Designing a minibinder against an ABC transporter ATP-binding protein

The target, an ABC transporter ATP-binding protein from Bacillota: MTVANMKDVIKRFGNVQALDHVSFEIQEGEVLGLLGPNGAGKTTAIRALAGLIGSDSGEIMLFGEKQEVNNIRLKQHLGLITQEVTVFEELTAEENLRFFGGLYGVKGDKLRQRVKETLEFVGLSEHSKKAPGKFSGGMQRRLNIACALVHSPKLLFGAVDAS

The starting minibinder, 83 residues long: MNTPNFRVVSHEFIGKDGTPEKIYFLKIKKTSKLYRKFLKLLVKLADKGGDPSKKEVKKAVKEIFKDDDDDEDDLQLLLSLLQ

Predicted starting complex, target first:
Amino acid sequence: MTVANMKDVIKRFGNVQALDHVSFEIQEGEVLGLLGPNGAGKTTAIRALAGLIGSDSGEIMLFGEKQEVNNIRLKQHLGLITQEVTVFEELTAEENLRFFGGLYGVKGDKLRQRVKETLEFVGLSEHSKKAPGKFSGGMQRRLNIACALVHSPKLLFGAVDAS
Amino acid sequence: MNTPNFRVVSHEFIGKDGTPEKIYFLKIKKTSKLYRKFLKLLVKLADKGGDPSKKEVKKAVKEIFKDDDDDEDDLQLLLSLLQ
């Protein structure tokens, strides 16, 4: 069963057509990895699927519903991993994870468990009480990955740059 | 191209300079060991800075798969995409 798809999606930024009639689908039980050079539209495709940006034409469907910009209800089921780091520099690593987990409905003992698990997974357990402003770029990107995973998304998008 | 654990299709995108560039869409089954290995790859590449080379990505892939004989087909498919 298809859980996400694009049909003939076009996205332009000025004179640049970042997406040109992009069509694909993702089946139930799958996650999407995008592999290719930096700057080739991977992040644009992910952002359009997630409703972070709009498309100029075409159709985007998630979980049987039309995706629209800033649909928070659909975002609770998504995890996005790109090179852009979007963590709060003034909160600790642990506080960032509690914020994002809570934003998407994870609470109580489950939230505490998920925060611990995702910190372990990305190798940041020993830095849980530190603010990411003190992190290396690599550590900030690791925290960003943990934040995308903490709410146990049904659908995950991950981009790999390889130039 | 595919293995029992993932399916690969490609799309051509137009880069910022107008040249066609190929993007591989990896559709990975969440129940597979490949899912965790893909996440581990993202974590490992997080340390490499913003724009790793194909050679750096190949090295990371090989390191993640080095101790798991069951994933040889998955490894070879991933390496073929990075040529």
């Amino acid at each position: 069963m298809t859980v996400a798809n694009m049909k003939d999606v076009i996205k332009r930024f000025g004179n640049v057509q970042a997406l040109d009639h992009v069509s694909f689908e993702i089946q139930e039980g799958e996650v999407l990895g995008l592999l290719g050079p930096n700057g080739a539209g991977k992040t644009t495709a992910i952002r359009a699927l997630a409703g972070l940006i709009g498309s100029d034409s075409g159709e985007i469907m998630l979980f049987g519903e039309k995706q629209e910009v800033n649909n928070i209800r659909l975002k609770q089921h998504l995890g996005l991993i790109t090179q852009e780091v979007t963590v709060f520099e003034e909160l600790t690593a642990e506080e960032n994870l509690r914020f994002f987990g809570g934003l998407y409905g994870v609470k109580g003992d489950k939230l505490r468990q998920r925060v611990k698990e995702t910190l372990e997974f990305v190798g940041l357990s020993e830095h849980s009480k530190k603010a990411p402003g003190k992190f290396s770029g690599g550590m900030q990107r690791r925290l960003n990955i943990a934040c995308a995973l903490v709410h146990s998304p049904k659908l995950l998008f991950g981009a790999v740059d390889a130039s | 191209m595919n293995t029992p654990n993932f399916r690969v299709v490609s799309h051509e995108f137009i880069g910022k300079d107008g040249t066609p560039e190929k993007i591989y869409f990896l559709k990975i089954k969440k129940t597979s060991k490949l899912y965790r290995k893909f996440l581990k790859l993202l974590v490992k590449l997080a340390d490499k800075g913003g724009d790793p080379s194909k050679k750096e990505v190949k090295k990371a892939v090989k390191e993640i798969f080095k101790d798991d004989d069951d994933d040889e087909d998955d490894l070879q498919l991933l390496l073929s995409l990075l040529q």

The binder's second strand pairs with the target strand spanning Val31 to Leu35, while its first strand lies near target Leu19, Ser23 and Gly41. Its first helix covers a largely hydrophobic surface that includes target Ile81, Phe121 and Ile145, bordered by Arg141 and Arg142.

All structures and binding effects here are computed, not measured. Each mutant is built on, and compared with, the best design so far, called the incumbent.

The first mutant combines Phe25Thr and Leu26Ile. Predicted verdict: a greatly impaired binder. In the starting second strand, Phe25 rests against target Phe24, Leu32 and Leu34, and Leu26 pairs with target Gly33. The mutant cannot be placed reliably, so loss of the aromatic packing is only a plausible explanation.

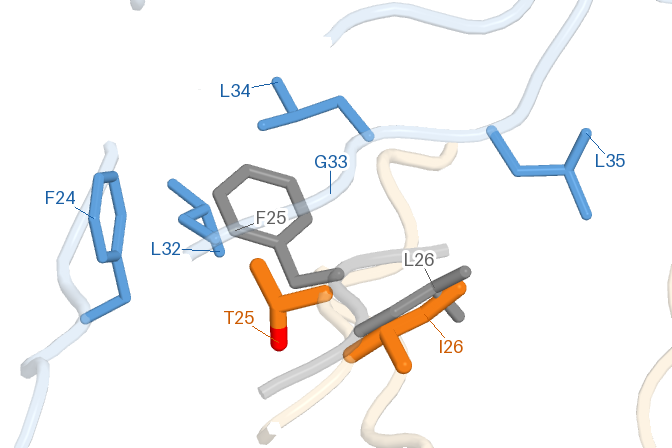
Phe25Thr and Leu26Ile overlaid on the earlier pose, with old side chains gray, new ones orange, and target Phe24 and Leu32 to Leu35 blue. Only one of the repeated predictions is pictured each time, with dashes for its possible hydrogen bonds; some don't hold up in repeat predictions, and the text doesn't count them.

Binding-wise, the Arg7Asn, Lys30Met mutant is predicted to be impaired. On the first strand, neutral Asn7 gives up arginine's salt bridge to target Glu30. In the loop, Met30 keeps lysine's packing but loses its hydrogen bond to the target Lys154 backbone. The starting design stays.

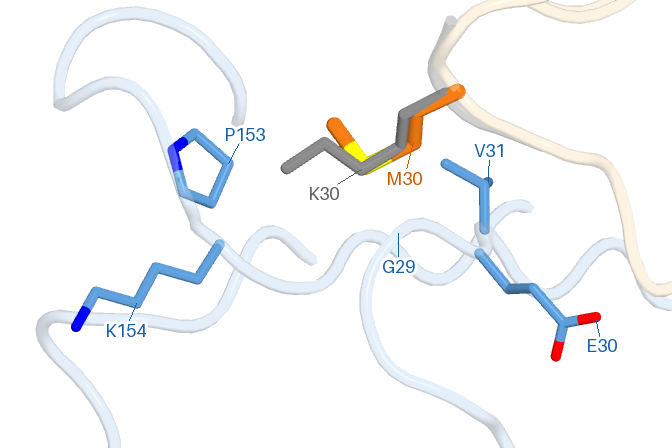
Lys30Met beside target Gly29, Glu30, Val31 and Lys154.

The Phe13Leu, Gly15Thr, Phe38Trp form is predicted to grip the target more tightly. On the first strand, Leu13 trades target Val22 for Ala40, which Thr15 also meets, whereas glycine only grazed target Gly39. In the first helix, Trp38 keeps target Gly33 and Val160 but leaves Gly158. Their contributions cannot be separated, and all three mutations carry forward.

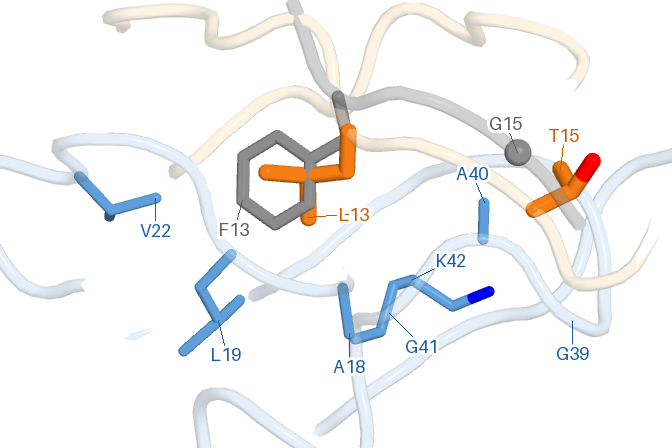
Phe13Leu and Gly15Thr near target Leu19, Val22, Ala40 and Gly41.

Next come Ile23Thr and Leu42Met. Predicted verdict: an improved binder, and the new incumbent. On the second strand, the smaller Thr23 keeps target Lys42 but releases Gly36 and Ala40. In the helix, flexible Met42 reaches target Gly158 as well as Ile81 and Val160. The first strand's contacts also rearrange, with binder Ile14 gaining target Val16 and Ala18, so the benefit may be partly indirect.

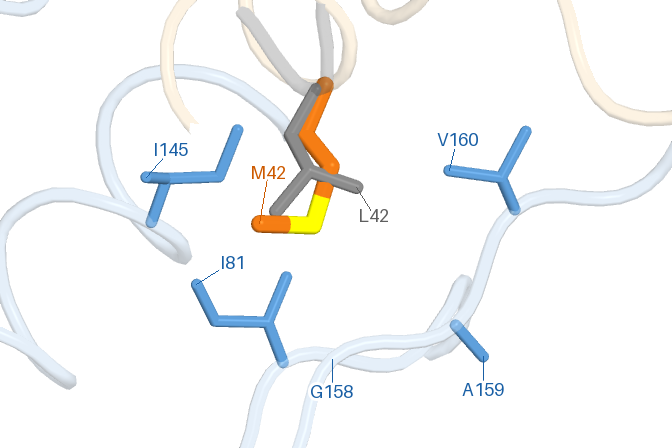
Leu42Met among target Ile81, Gly158 and Val160.

For Pro20Met with Lys27Arg, modelled binding is improved, and both second-strand mutations are kept. Met20 only brushes target Gln17 and Asp20, where proline had no lasting contact. Arg27 retains the hydrogen bond to the target Glu25 backbone, but exchanges a salt bridge with that residue for packing against Glu30. Binder Lys16 also gains target Asn38. No single contact clearly explains the improvement.

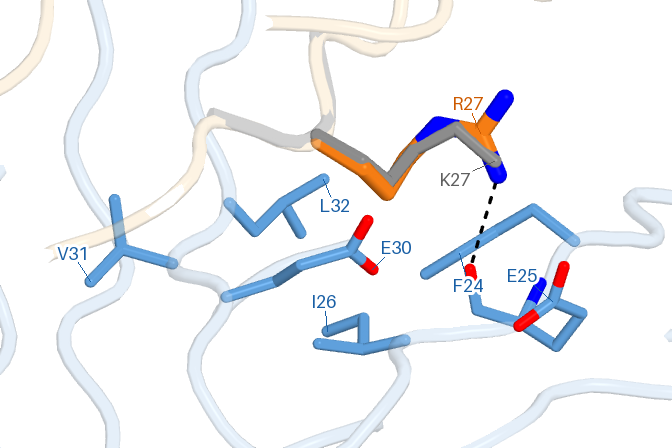
Lys27Arg beside target Glu25, Ile26 and Glu30.

The Leu13Arg, Leu39Tyr form is expected to grip far less tightly. Arg13 replaces packing against target Gly41 and Lys42 with hydrogen bonds to the backbone of Gln17 and Gly39. In the helix, Tyr39 keeps target Phe121 but shifts from Leu149 to Leu156. Binder Arg7 loses its salt bridges. Larger, more polar groups may fit these leucine sites poorly.

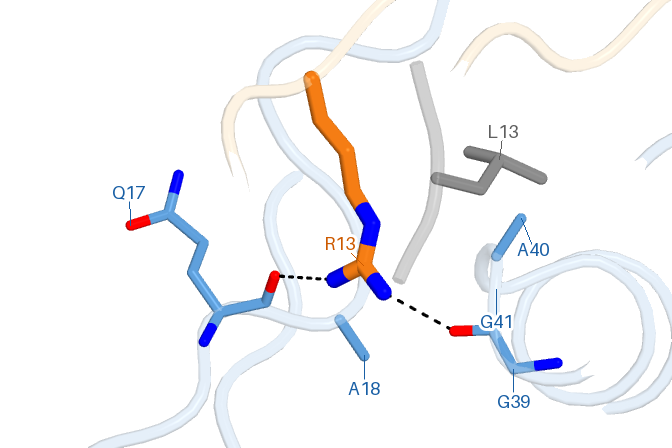
Leu13Arg near target Gln17, Gly39 and Gly41, with the old binder overlaid on the new pose.

Take Leu26Met, Lys40Met and Val57Leu together. Predicted verdict: a greatly impaired binder. Met26 adds target Leu35 and second-helix Leu57 adds target Val160, while Met40 nearly loses target Phe121. Binder Pro52 and Lys54 lose packing on the target's tail, and binder Asp51 approaches the like-charged target Asp161. That disturbance may outweigh the added packing.

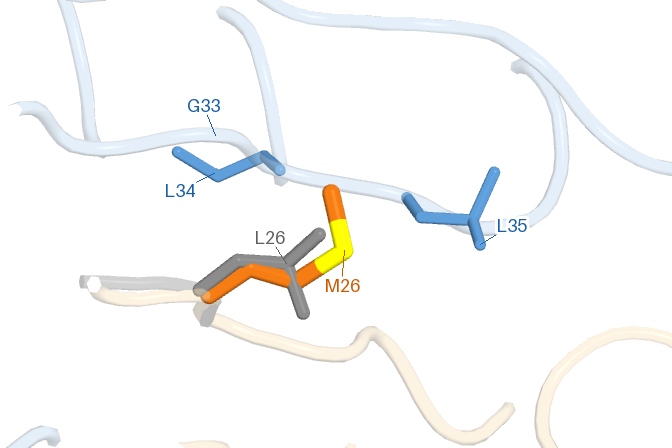
Leu26Met against target Gly33, Leu34 and Leu35.

Binding-wise, the Thr23Asn, Ala46Val mutant is predicted to be severely impaired. In the incumbent, Thr23 touches target Lys42 and Ala46 sits against target Arg141. No dependable complex emerges, but asparagine generally suits strands less than threonine, and valine suits helices less than alanine, so either could contribute.

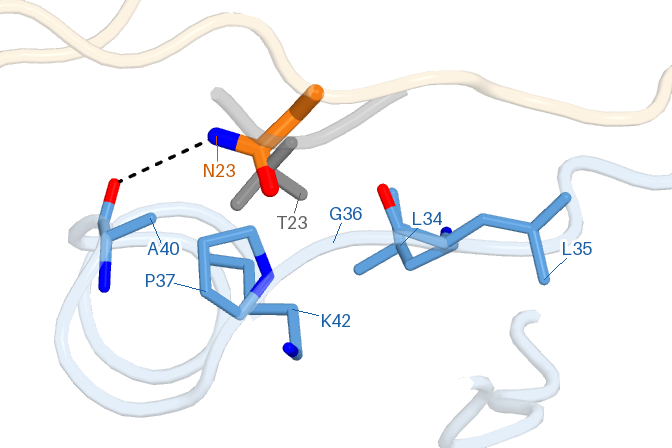
Thr23Asn near target Leu35, Gly36 and Lys42.

The Arg7Gln, Tyr24Phe, Leu39Trp form has a much weaker predicted grip. Gln7 forfeits the salt bridges to target Glu25 and Glu30, while Phe24 preserves backbone pairing with target Leu35. Trp39, like tyrosine before it, leaves target Leu149 for Leu156, and it also reaches Ile81. An aromatic ring may be too bulky to sit where leucine does.

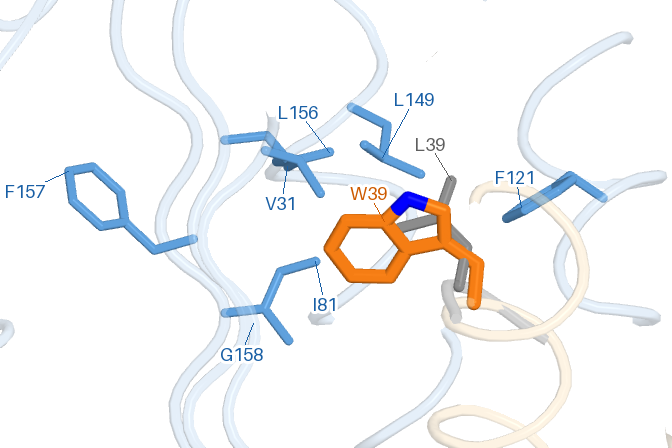
Leu39Trp among target Ile81, Phe121, Leu149 and Leu156.

Val43Phe and Ala46Gln both alter the first helix. Predicted verdict: a much poorer binder. Val43 nestles among target Phe121, Val122, Arg142 and Ile145, whereas phenylalanine keeps only Val122 and Arg142. Gln46 still touches and hydrogen-bonds to target Arg141. Bigger side chains probably keep the helix from seating closely.

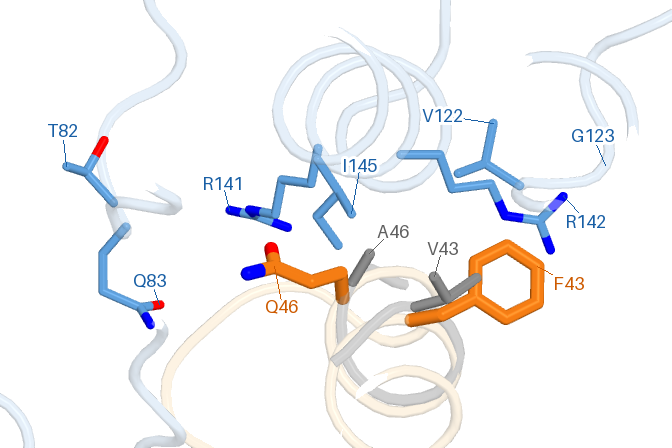
Val43Phe and Ala46Gln facing target Val122, Arg141, Arg142 and Ile145.

With Ile14Val and Met20Val, computed binding is sharply impaired. The shorter Val14 loses packing on target Ala40 and a backbone hydrogen bond to Ala18, and Val20 drops methionine's faint contacts. Binder Arg7 also loses its salt bridges, suggesting that small changes can unsettle much of the first strand.

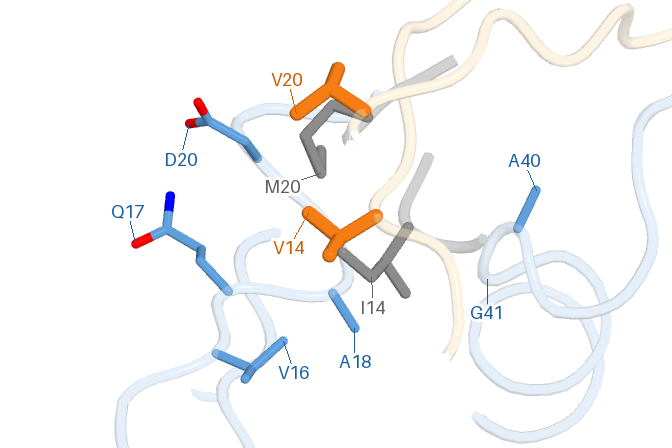
Ile14Val and Met20Val near target Val16, Ala18, Asp20 and Ala40.

The Thr15Arg, Tyr35Phe form is predicted to hold the target far less tightly. Thr15 rests on target Pro37, but the long, charged Arg15 finds no stable partner, and binder Leu13 and Ile14 lose some packing. In the helix, Phe35 keeps tyrosine's contacts with target Val31 and Leu156. This points toward position 15, although the missing tyrosine hydroxyl could also matter.

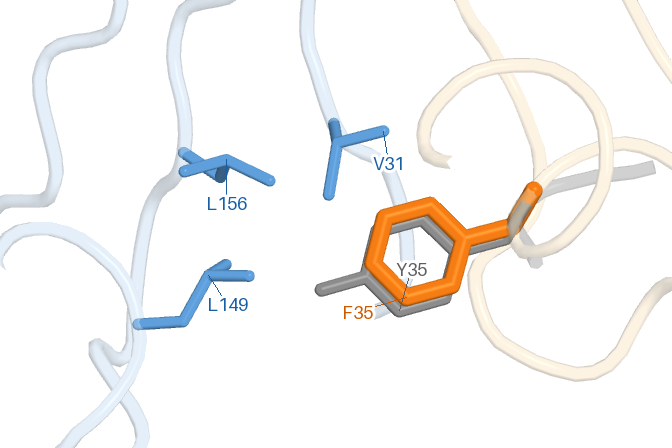
Tyr35Phe beside target Val31, Leu149 and Leu156.

Now consider Thr23Trp with Val57Ser. Predicted verdict: a severely impaired binder. Tryptophan brings a large ring where threonine meets target Lys42, and serine removes the hydrophobic group lying against target Ala162. Crowding or lost packing is conceivable, but the mutant's placement is too uncertain to tell.

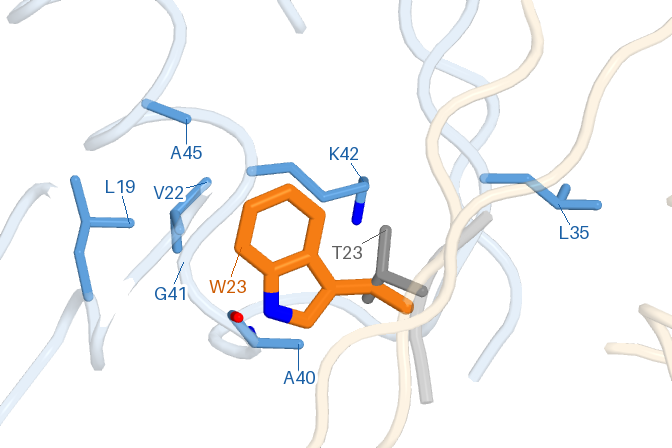
Thr23Trp near target Leu19, Val22, Lys42 and Ala45.

Binding-wise, the Ile14Lys, Thr15Ser mutant is expected to be impaired. Lys14 keeps target Val16 and Gly41 but loses Ala18 and Ala40. Ser15, lacking threonine's methyl group, merely skims target Pro37 to Gly39. Both mutations remove beta-branching, a fork next to the backbone that may help hold this strand in shape.

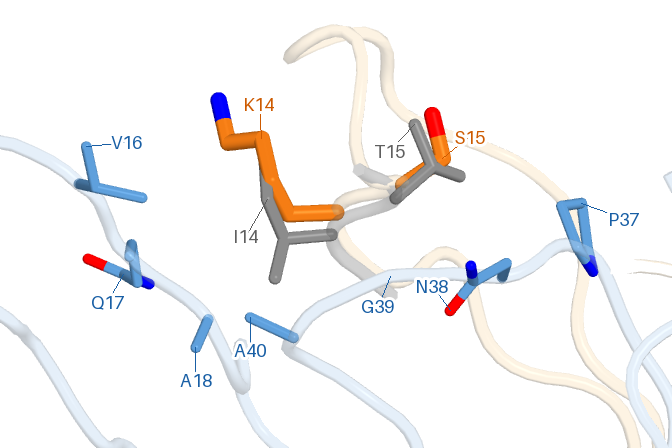
Ile14Lys and Thr15Ser near target Val16, Ala18, Pro37 and Ala40.

The Arg7Asp, Lys54Arg form is modelled to grip less tightly. Asp7 reverses the charge that paired with target Glu25 and Glu30 and makes no lasting contact. In the second helix, Arg54 touches target Ala162 as lysine does, so the lost salt bridges are the likelier cause.

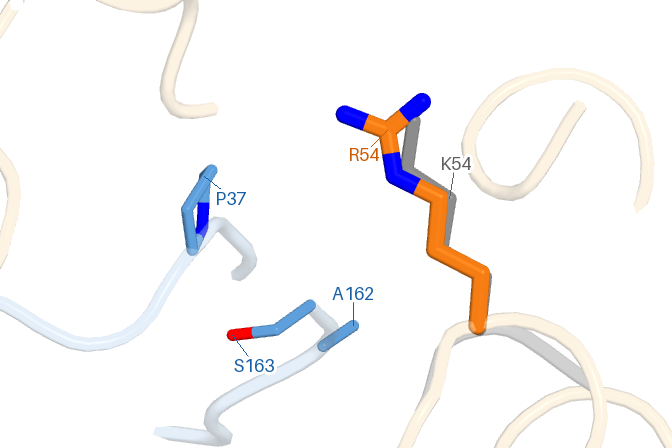
Lys54Arg near target Pro37, Ala162 and Ser163.

Another mutant joins Leu26Gly, Ile28Ser and Lys54Val. Predicted verdict: a greatly impaired binder. In the incumbent, Leu26 and Ile28 pair with the backbone of target Gly33 and Val31, and Lys54 meets target Ala162. The mutant has no reliable placement. Glycine and serine can still form backbone hydrogen bonds, but may destabilize the strand that presents them.

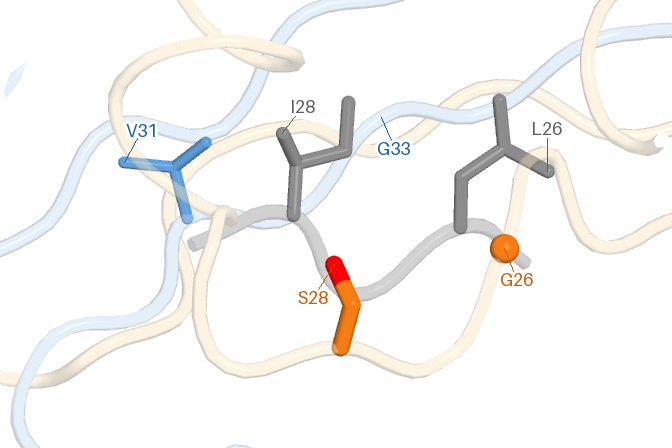
Leu26Gly and Ile28Ser overlaid on the earlier pose, beside target Val31 and Gly33.

For Lys16Arg, Ala46Phe and Leu82Arg, predicted binding is strongly impaired. The original residues meet target Asn38, Arg141 and Leu35, respectively, and the new contacts cannot be assigned with confidence. Phenylalanine may crowd the first helix, or Arg82 may bring a charge to a hydrophobic contact on the third.

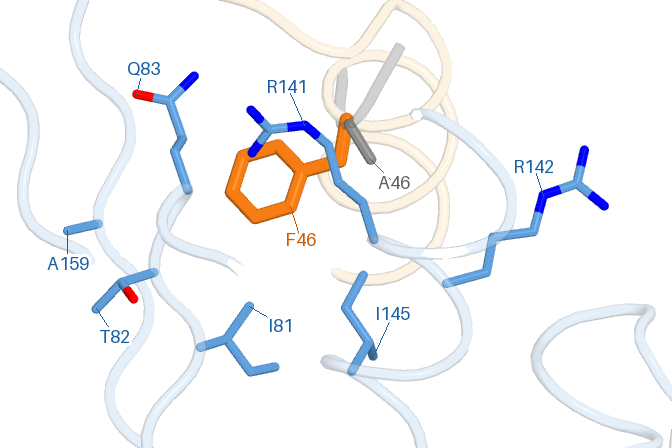
Ala46Phe near target Ile81, Gln83, Arg141 and Ile145.

The best design overall is the fifth mutant, carrying Phe13Leu, Gly15Thr, Pro20Met, Ile23Thr, Lys27Arg, Phe38Trp and Leu42Met. It is predicted to bind far better than the start, with a confidently modelled interface.

Its sequence: MNTPNFRVVSHELITKDGTMEKTYFLRIKKTSKLYRKWLKLMVKLADKGGDPSKKEVKKAVKEIFKDDDDDEDDLQLLLSLLQ

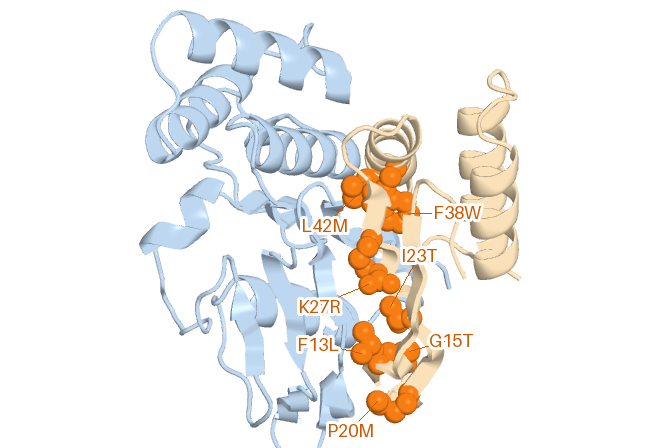
The whole final complex, with the target pale blue, the binder pale orange and side chains that differ from the start as orange spheres.

The predictions favor a binder that pairs its backbone with target Val31 to Leu35 through positions 24, 26 and 28, with phenylalanine at 25, leucine at 26 and a compact, beta-branched residue at 23. Alongside, they favor binder Leu13, Ile14 and Thr15 against the target's Pro37 to Lys42 stretch, Arg7 facing target Glu25 and Glu30, and Arg27 and Lys30 donating hydrogen bonds to the target backbone.

On the first helix, they favor hydrophobic side chains matched to the available space: tryptophan at 38, leucine at 39, methionine at 42, valine at 43 and alanine at 46. Because mutations always come in groups here, each preference is an inference. With that caution, the predictions argue against aromatic rings at binder positions 39 and 43, anything larger than alanine at 46, charged residues at 13 to 15, losing the positive charge at 7, and weakening the paired strand.